Researcher: The target is a bacterial glutaredoxin domain-containing protein: MNRPLLSPEKISPSLLESMAAYHRQTIEEVAAAIAAHRIVVVGMAQNPFVKKARHALEKAGADFRYLEYGSYLSMWKPRLAIKMWSGWPTFPQVFVDGVLIGGYAETVAAVADGRIPLRQE

The starting design is a 90-residue minibinder: SEEFRRMLEAYRELQSNPDLSEEEAERLIERIFRIGREFARKHGKDPILQKANRLLDAGDYDKAFVLYLEALFKYSGPPMKFEDFLAELS

Predicted complex (target, then binder):
Amino acid sequence: MNRPLLSPEKISPSLLESMAAYHRQTIEEVAAAIAAHRIVVVGMAQNPFVKKARHALEKAGADFRYLEYGSYLSMWKPRLAIKMWSGWPTFPQVFVDGVLIGGYAETVAAVADGRIPLRQE
Amino acid sequence: SEEFRRMLEAYRELQSNPDLSEEEAERLIERIFRIGREFARKHGKDPILQKANRLLDAGDYDKAFVLYLEALFKYSGPPMKFEDFLAELS
């Protein structure tokens, strides 16, 4: 079952251009990080599940790139752009080898299942 | 509580209004912290609120906000864990 998405032919052409530009640089930053690092955590300051996910990866001995987009009093629009782009509705958003695995609960499960690449000694 | 509702209203306006001027955003943030301090005066022995006041005085607005919100949630929030509520505000 595919996630329902409004088809481009049901969106005016000028609006499609605006949508493609909406915080495009933020999305390009995230995409570049995912291309450059095996594990990327996208999050925000003061989010308890972002903190927990980072600690879980650190405790497991994983190296990861952390991208932080503000906190509760700032940068909510770049964070909205990230959610719309990935389809994941909350933070953290954790990527392993270019694949979004989910948030904190999914990260903990991946650590337990040996699905997280660990730091080489 | 009225403080919890008022703080969320101000936060939602700050979060959702694309046309806010810098001055308007500053006034909403001032209102949020005024509500937090008002609530702290009513509950002066609550350690969460004492810490929130210290963080606000030190200029750590993001941390202060989360603690004020946690305190208001504790007294007036819906029947859910605060961390789940907080994650939904992201």

Where do they meet?

Modeller: The site centers on a target loop carrying Tyr72 and Leu73, which binder Tyr11 and Phe65 both touch. Binder Asp62 lies against target Ser71, while the binder's fifth helix covers target Pro48 and Phe49 and reaches Lys52. All structures and binding effects here are computed, with no experimental test behind them.

Researcher: Call the best design so far the template, beginning with this one. How does it fare with Tyr11Ile in helix 1 and Ser90Ile at the C-terminus?

Modeller: The pair ranks lower. Binder Tyr11 rests against target Tyr72 and Leu73 and hydrogen-bonds to the Tyr72 backbone, whereas the shorter isoleucine keeps no stable contact. Binder Ile90 adds nonpolar contacts with target Tyr72 and Phe91 but loses a backbone hydrogen bond to Arg79. Removing the tyrosine is a plausible cost, though this trial cannot separate the changes.

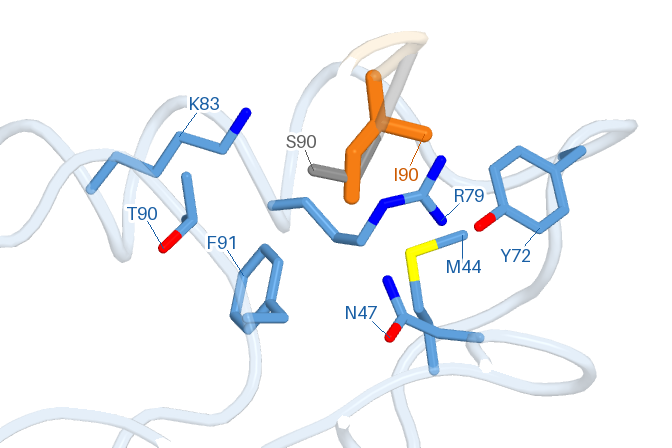
Ser90Ile near target Met44, Tyr72, Arg79 and Phe91, with the old side chain gray, the new one orange and target residues blue. Throughout, dashed lines are the polar contacts of just the one model drawn; the text counts only contacts that most of the models share.

Researcher: What about Phe65Leu in helix 4?

Modeller: It ranks about level, so the template stays. Leucine touches target Tyr72 and Leu73 just as phenylalanine does, suggesting that a hydrophobic side chain can serve here without an aromatic ring.

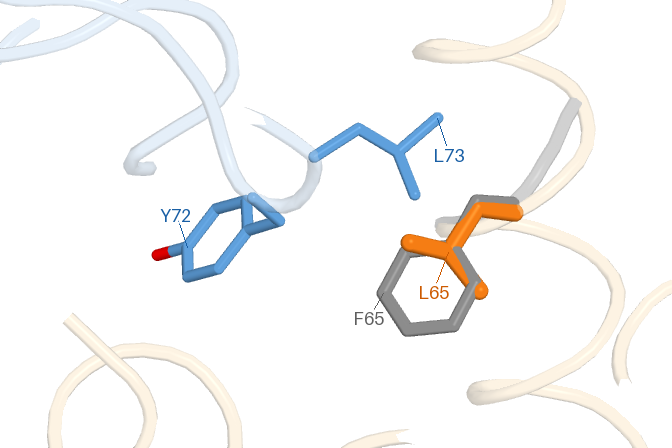
Phe65Leu beside target Tyr72 and Leu73.

Researcher: And Leu14Phe in helix 1, together with Ser90Asp?

Modeller: The computed effect is neutral. Binder Phe14 settles against target Leu73 and Trp76, which leucine only grazes, and binder Asp90 forms salt bridges with target Arg79 and Lys83. Meanwhile, binder Gln15 loses contact with target Trp76. The gains and losses may offset each other.

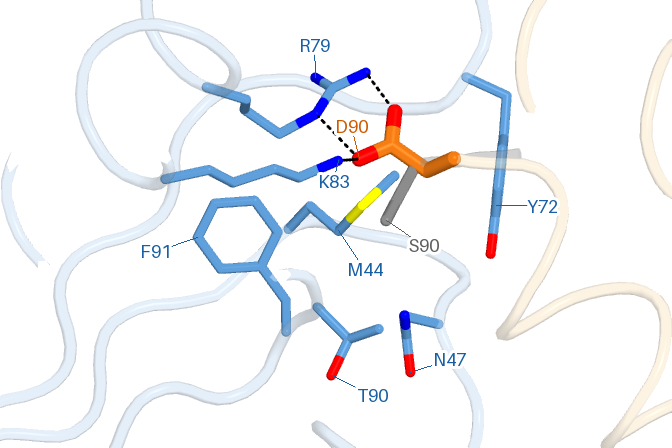
Ser90Asp near target Met44, Tyr72, Arg79 and Lys83.

Researcher: What does Phe65Glu do?

Modeller: That change is computed to be unfavorable. Glutamate still touches target Leu73 but leaves Tyr72, and binder Tyr11 loses its hydrogen bond to that residue's backbone. Since leucine is tolerated, the likely problem is placing a charge against a nonpolar patch, where it must shed water with little compensation.

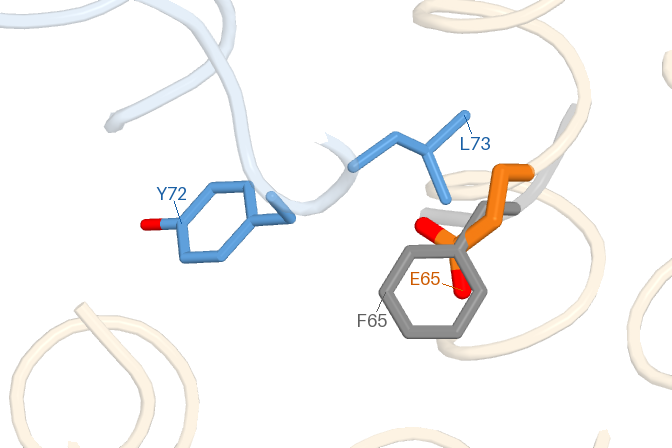
Phe65Glu beside target Tyr72 and Leu73.

Researcher: How do Lys63Ile and Phe65Met, both in helix 4, fare together?

Modeller: They rank far lower. In the template, binder Lys63 only brushes target Gln46, while binder Phe65 covers target Tyr72 and Leu73. The variant cannot be placed reliably on the target, so there are no new contacts to interpret, and neither change can be singled out.

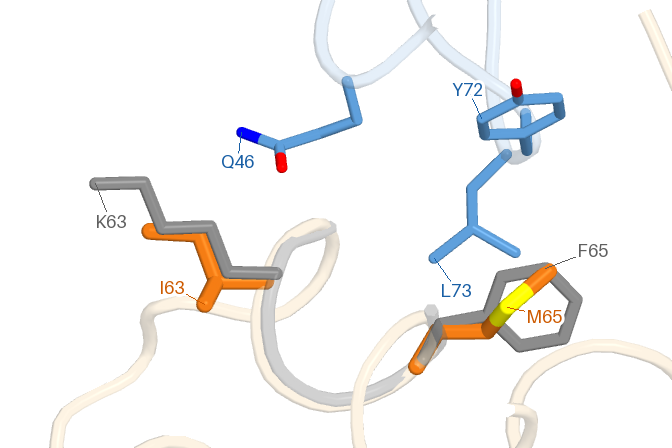
Lys63Ile and Phe65Met with target Gln46, Tyr72 and Leu73.

Researcher: What happens with Ile32Val in helix 2 and Tyr61Trp in helix 4?

Modeller: The ranking hardly moves. Neither residue at binder position 32 has a lasting target contact, and either ring at 61 only skims target Leu73. Both changes preserve the general character of the side chain, which may explain the tolerance.

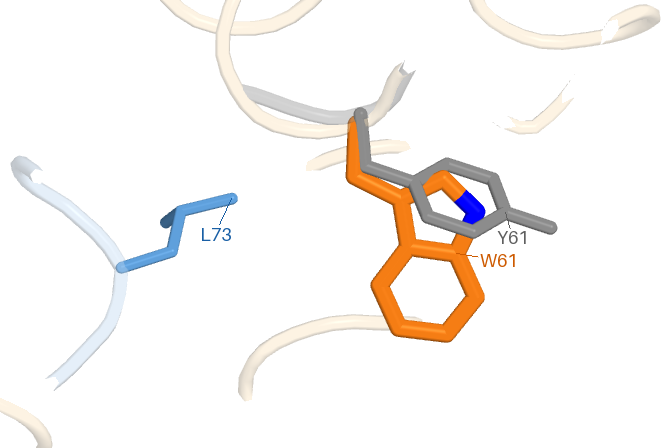
Tyr61Trp near target Leu73.

Researcher: And Asp62Tyr in helix 4?

Modeller: It is computed to be strongly unfavorable. The compact aspartate fits against target Ser71, but with tyrosine no dependable bound arrangement emerges. The large ring may crowd the target loop, or the lost charge may matter; this trial alone cannot say which.

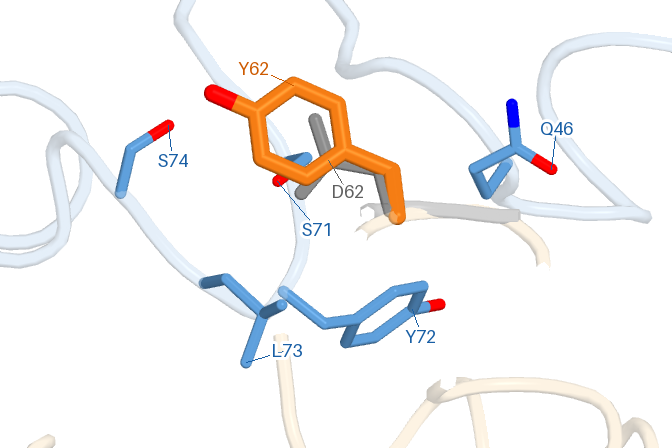
Asp62Tyr with target Gln46 and the loop from Ser71 to Ser74.

Researcher: What about Asp62Ala with Lys63Tyr?

Modeller: This pair ranks alongside the template. Binder Ala62 makes only glancing contact with target Gln46, Ser71 and Leu73, and binder Tyr63, like lysine, hardly reaches target Gln46. The charge at binder position 62 is dispensable in this pairing, which points to bulk as tyrosine's problem there.

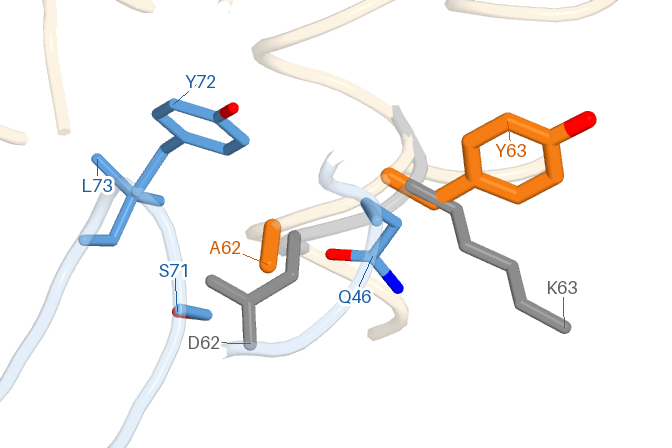
Asp62Ala and Lys63Tyr near target Gln46, Ser71 and Leu73.

Researcher: In helix 5, how do Glu83Asp and Ala87Met compare?

Modeller: Together they are computed to be neutral. Though shorter than glutamate, aspartate keeps the salt bridge to target Lys52 and the contacts with Pro48 and Phe49. Binder Met87 retains alanine's contact with target Phe49 and extends to Thr90, with no evident benefit.

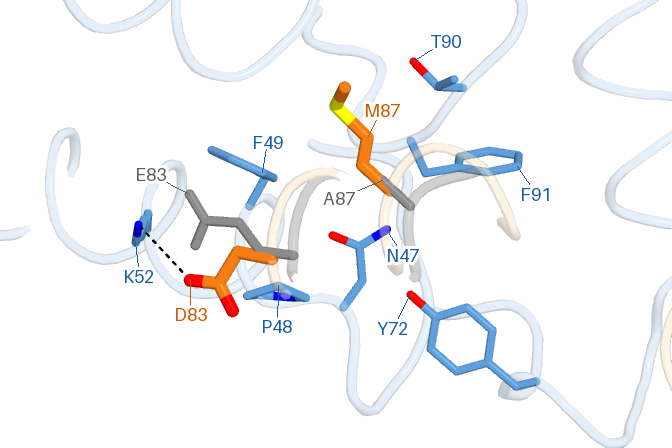
Glu83Asp and Ala87Met near target Pro48, Phe49, Lys52 and Thr90.

Researcher: And Glu83Met alone?

Modeller: The rank is essentially unchanged. Methionine gives up the salt bridge but lies against target Pro48, Phe49 and Lys52. Covering this surface appears to be enough, with or without a charge pair.

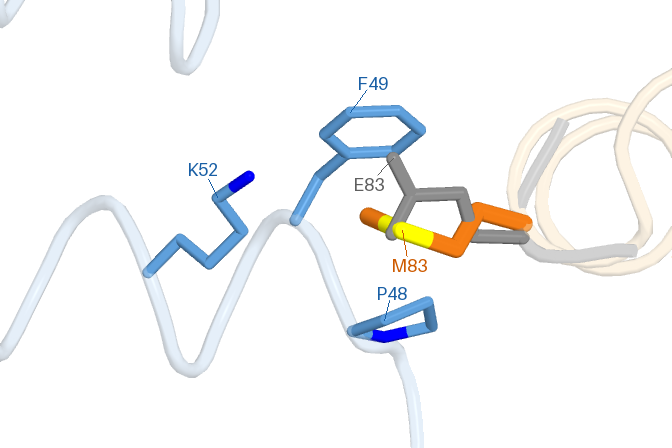
Glu83Met beside target Pro48, Phe49 and Lys52.

Researcher: What comes of Asp19Phe, in the loop after helix 1, with Tyr61Phe?

Modeller: The pair ranks higher and becomes the template. Binder position 19 has no persistent target contact before or after, and binder Phe61 grazes target Leu73 as tyrosine does. Elsewhere, binder Ser90 trades its contacts with target Met44 and Arg79 for a hydrogen bond to Asn47, and binder Tyr11 loses its hydrogen bond. These contacts do not explain the gain, and neither change can take the credit alone.

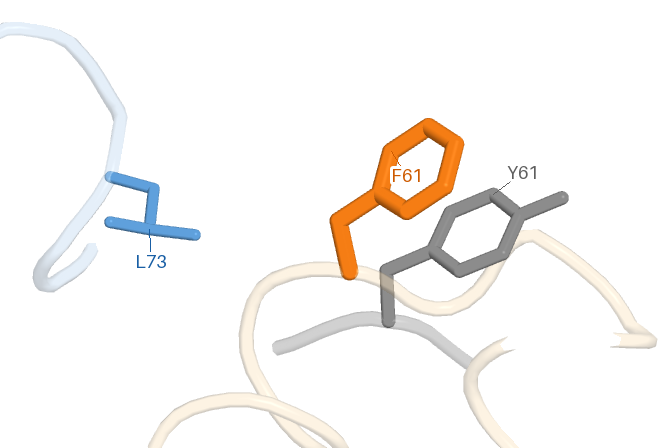
Tyr61Phe near target Leu73.

Researcher: On that template, what do Asp62Tyr and Glu83Trp do?

Modeller: They rank much lower, and neither is kept. In the template, binder Asp62 touches target Ser71 and hydrogen-bonds to the Leu73 backbone, while binder Glu83 pairs with target Lys52. The variant's placement is too uncertain to describe. Asp62Tyr has a similar effect alone on the earlier template, making it the likelier cause, while tryptophan's effect remains unknown.

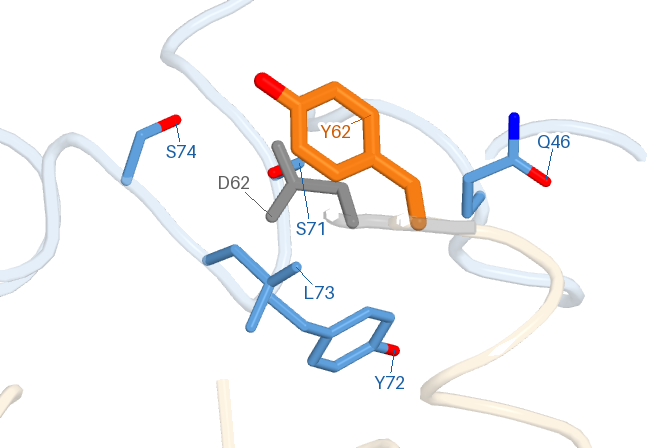
Asp62Tyr with target Ser71, Tyr72, Leu73 and Ser74.

Researcher: How about Phe33Ile in helix 2?

Modeller: This change is computed to be favorable and is carried forward. Phenylalanine presses against target Leu73, whereas isoleucine scarcely reaches it. However, binder Pro18 now meets target Leu80, and binder Asp62 gains hydrogen bonds with target Gln46 and Tyr72, although binder Glu83 leaves target Phe49. A smaller side chain may let the binder settle differently against the target.

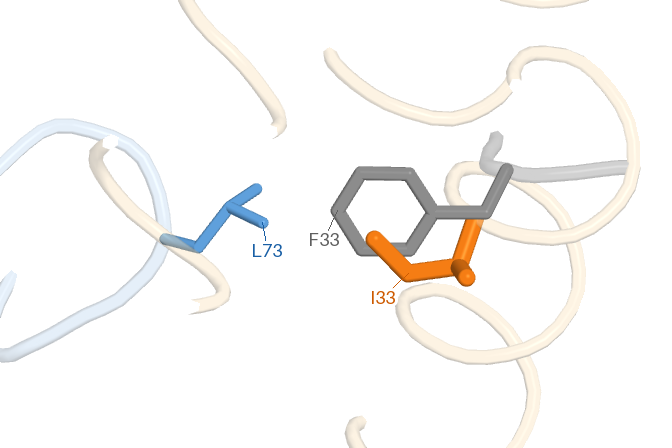
Phe33Ile near target Leu73.

Researcher: What follows from Ile33Leu with Ala87Gln?

Modeller: The design ranks higher, and both changes enter the template. Binder Leu33 stays at the fringe of target Leu73. Binder Gln87 keeps alanine's contact with target Phe49 and adds hydrogen bonds to Asn47, Thr90 and the Phe91 backbone. Binder Glu83 also regains target Phe49, while binder Asp62 loses its bond to target Gln46. Glutamine's amide can both donate and accept hydrogen bonds, a plausible source of the gain, but the trial does not isolate it.

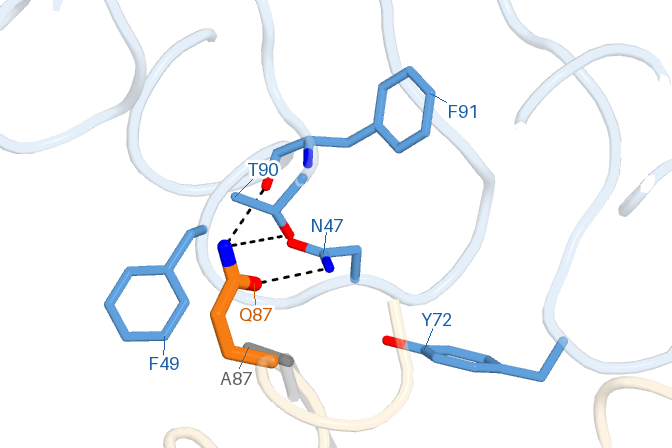
Ala87Gln among target Asn47, Phe49, Thr90 and Phe91.

Researcher: And Leu14Phe with the loop change Leu20Met?

Modeller: They make no clear difference to the rank. Binder Phe14 touches target Leu73 as well as Trp76, but loses leucine's backbone hydrogen bond to Trp76. Binder Ala25 and Ile29 also come away from that tryptophan, so contacts seem mainly to be redistributed. Binder Met20 preserves a backbone hydrogen bond to target Lys77.

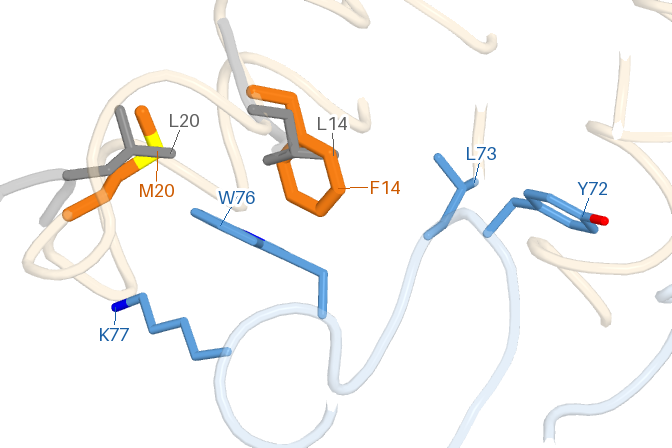
Leu14Phe and Leu20Met near target Leu73, Trp76 and Lys77.

Researcher: What does Leu20Phe do by itself?

Modeller: It is computed to be neutral. Binder position 20 bonds to target Lys77 through its main chain, which probably explains why leucine, methionine and phenylalanine all keep the interaction.

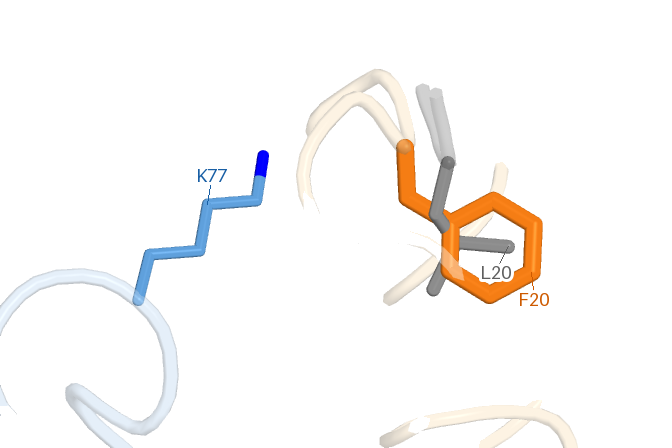
Leu20Phe beside target Lys77.

Researcher: How does Leu14Val compare?

Modeller: It ranks about even with the template. Valine still touches target Trp76 but lacks the backbone hydrogen bond to it. Among other shifts, binder Tyr11 replaces Gln15 in bonding to the backbone of target Tyr72. Binder position 14 seems to accept hydrophobic side chains of several sizes.

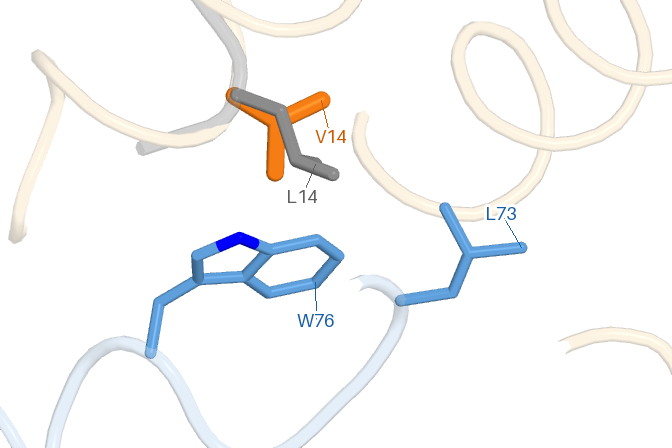
Leu14Val near target Leu73 and Trp76.

Researcher: What about Gln15Arg in helix 1 with Leu86Met in helix 5?

Modeller: The ranking is similar, so the template stands. Binder Arg15 stays on target Trp76 but loses glutamine's hydrogen bond to the Tyr72 backbone and brings positive charge near target Arg79 and Lys83. Binder Met86 keeps leucine's contacts with target Pro48 and Tyr72 and adds a backbone hydrogen bond to the latter. New hydrogen bonds here and elsewhere may balance any repulsion.

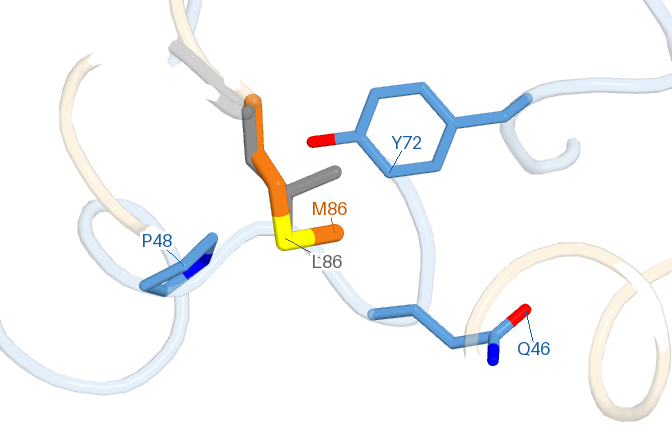
Leu86Met near target Gln46, Pro48 and Tyr72.

Researcher: Which design ranks highest overall?

Modeller: The one carrying Asp19Phe, Phe33Leu, Tyr61Phe and Ala87Gln relative to the start. It ranks far higher than the starting design, and its interface is predicted with confidence.

Its sequence is: SEEFRRMLEAYRELQSNPFLSEEEAERLIERILRIGREFARKHGKDPILQKANRLLDAGDFDKAFVLYLEALFKYSGPPMKFEDFLQELS

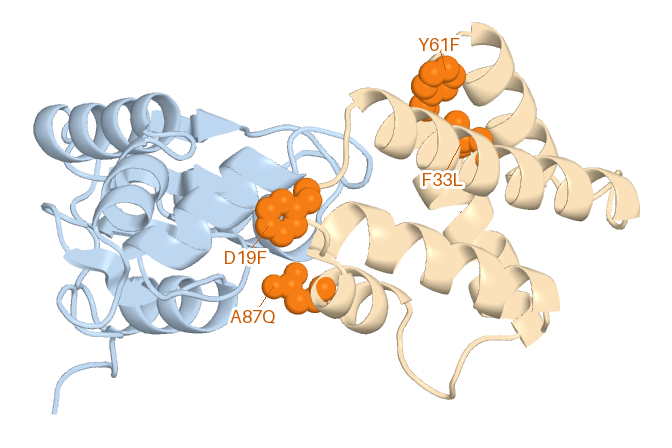
The whole final complex, with the target pale blue, the binder pale orange and side chains that differ from the start as orange spheres.

Researcher: What does this target want from a binder?

Modeller: The predictions favor nonpolar cover for target Tyr72 and Leu73, supplied by binder Tyr11, Leu86, Leu89 and phenylalanine or leucine at 65. Target Trp76 is flanked by binder Gln15, Ala25, Ile29 and a hydrophobic residue at 14. In the binder's fifth helix, position 83 accepts glutamate, aspartate or methionine against target Pro48, Phe49 and Lys52, and the top design uses Gln87 to hydrogen-bond with target Asn47, Thr90 and Phe91.

They also favor a small residue at binder position 62 and an aliphatic one over phenylalanine at 33. Binder Phe19 and Phe61 are favored as a pair, for no clear reason. The things to avoid are tyrosine's bulk at 62, a negative charge at 65, and the pairings of Tyr11Ile with Ser90Ile and Lys63Ile with Phe65Met.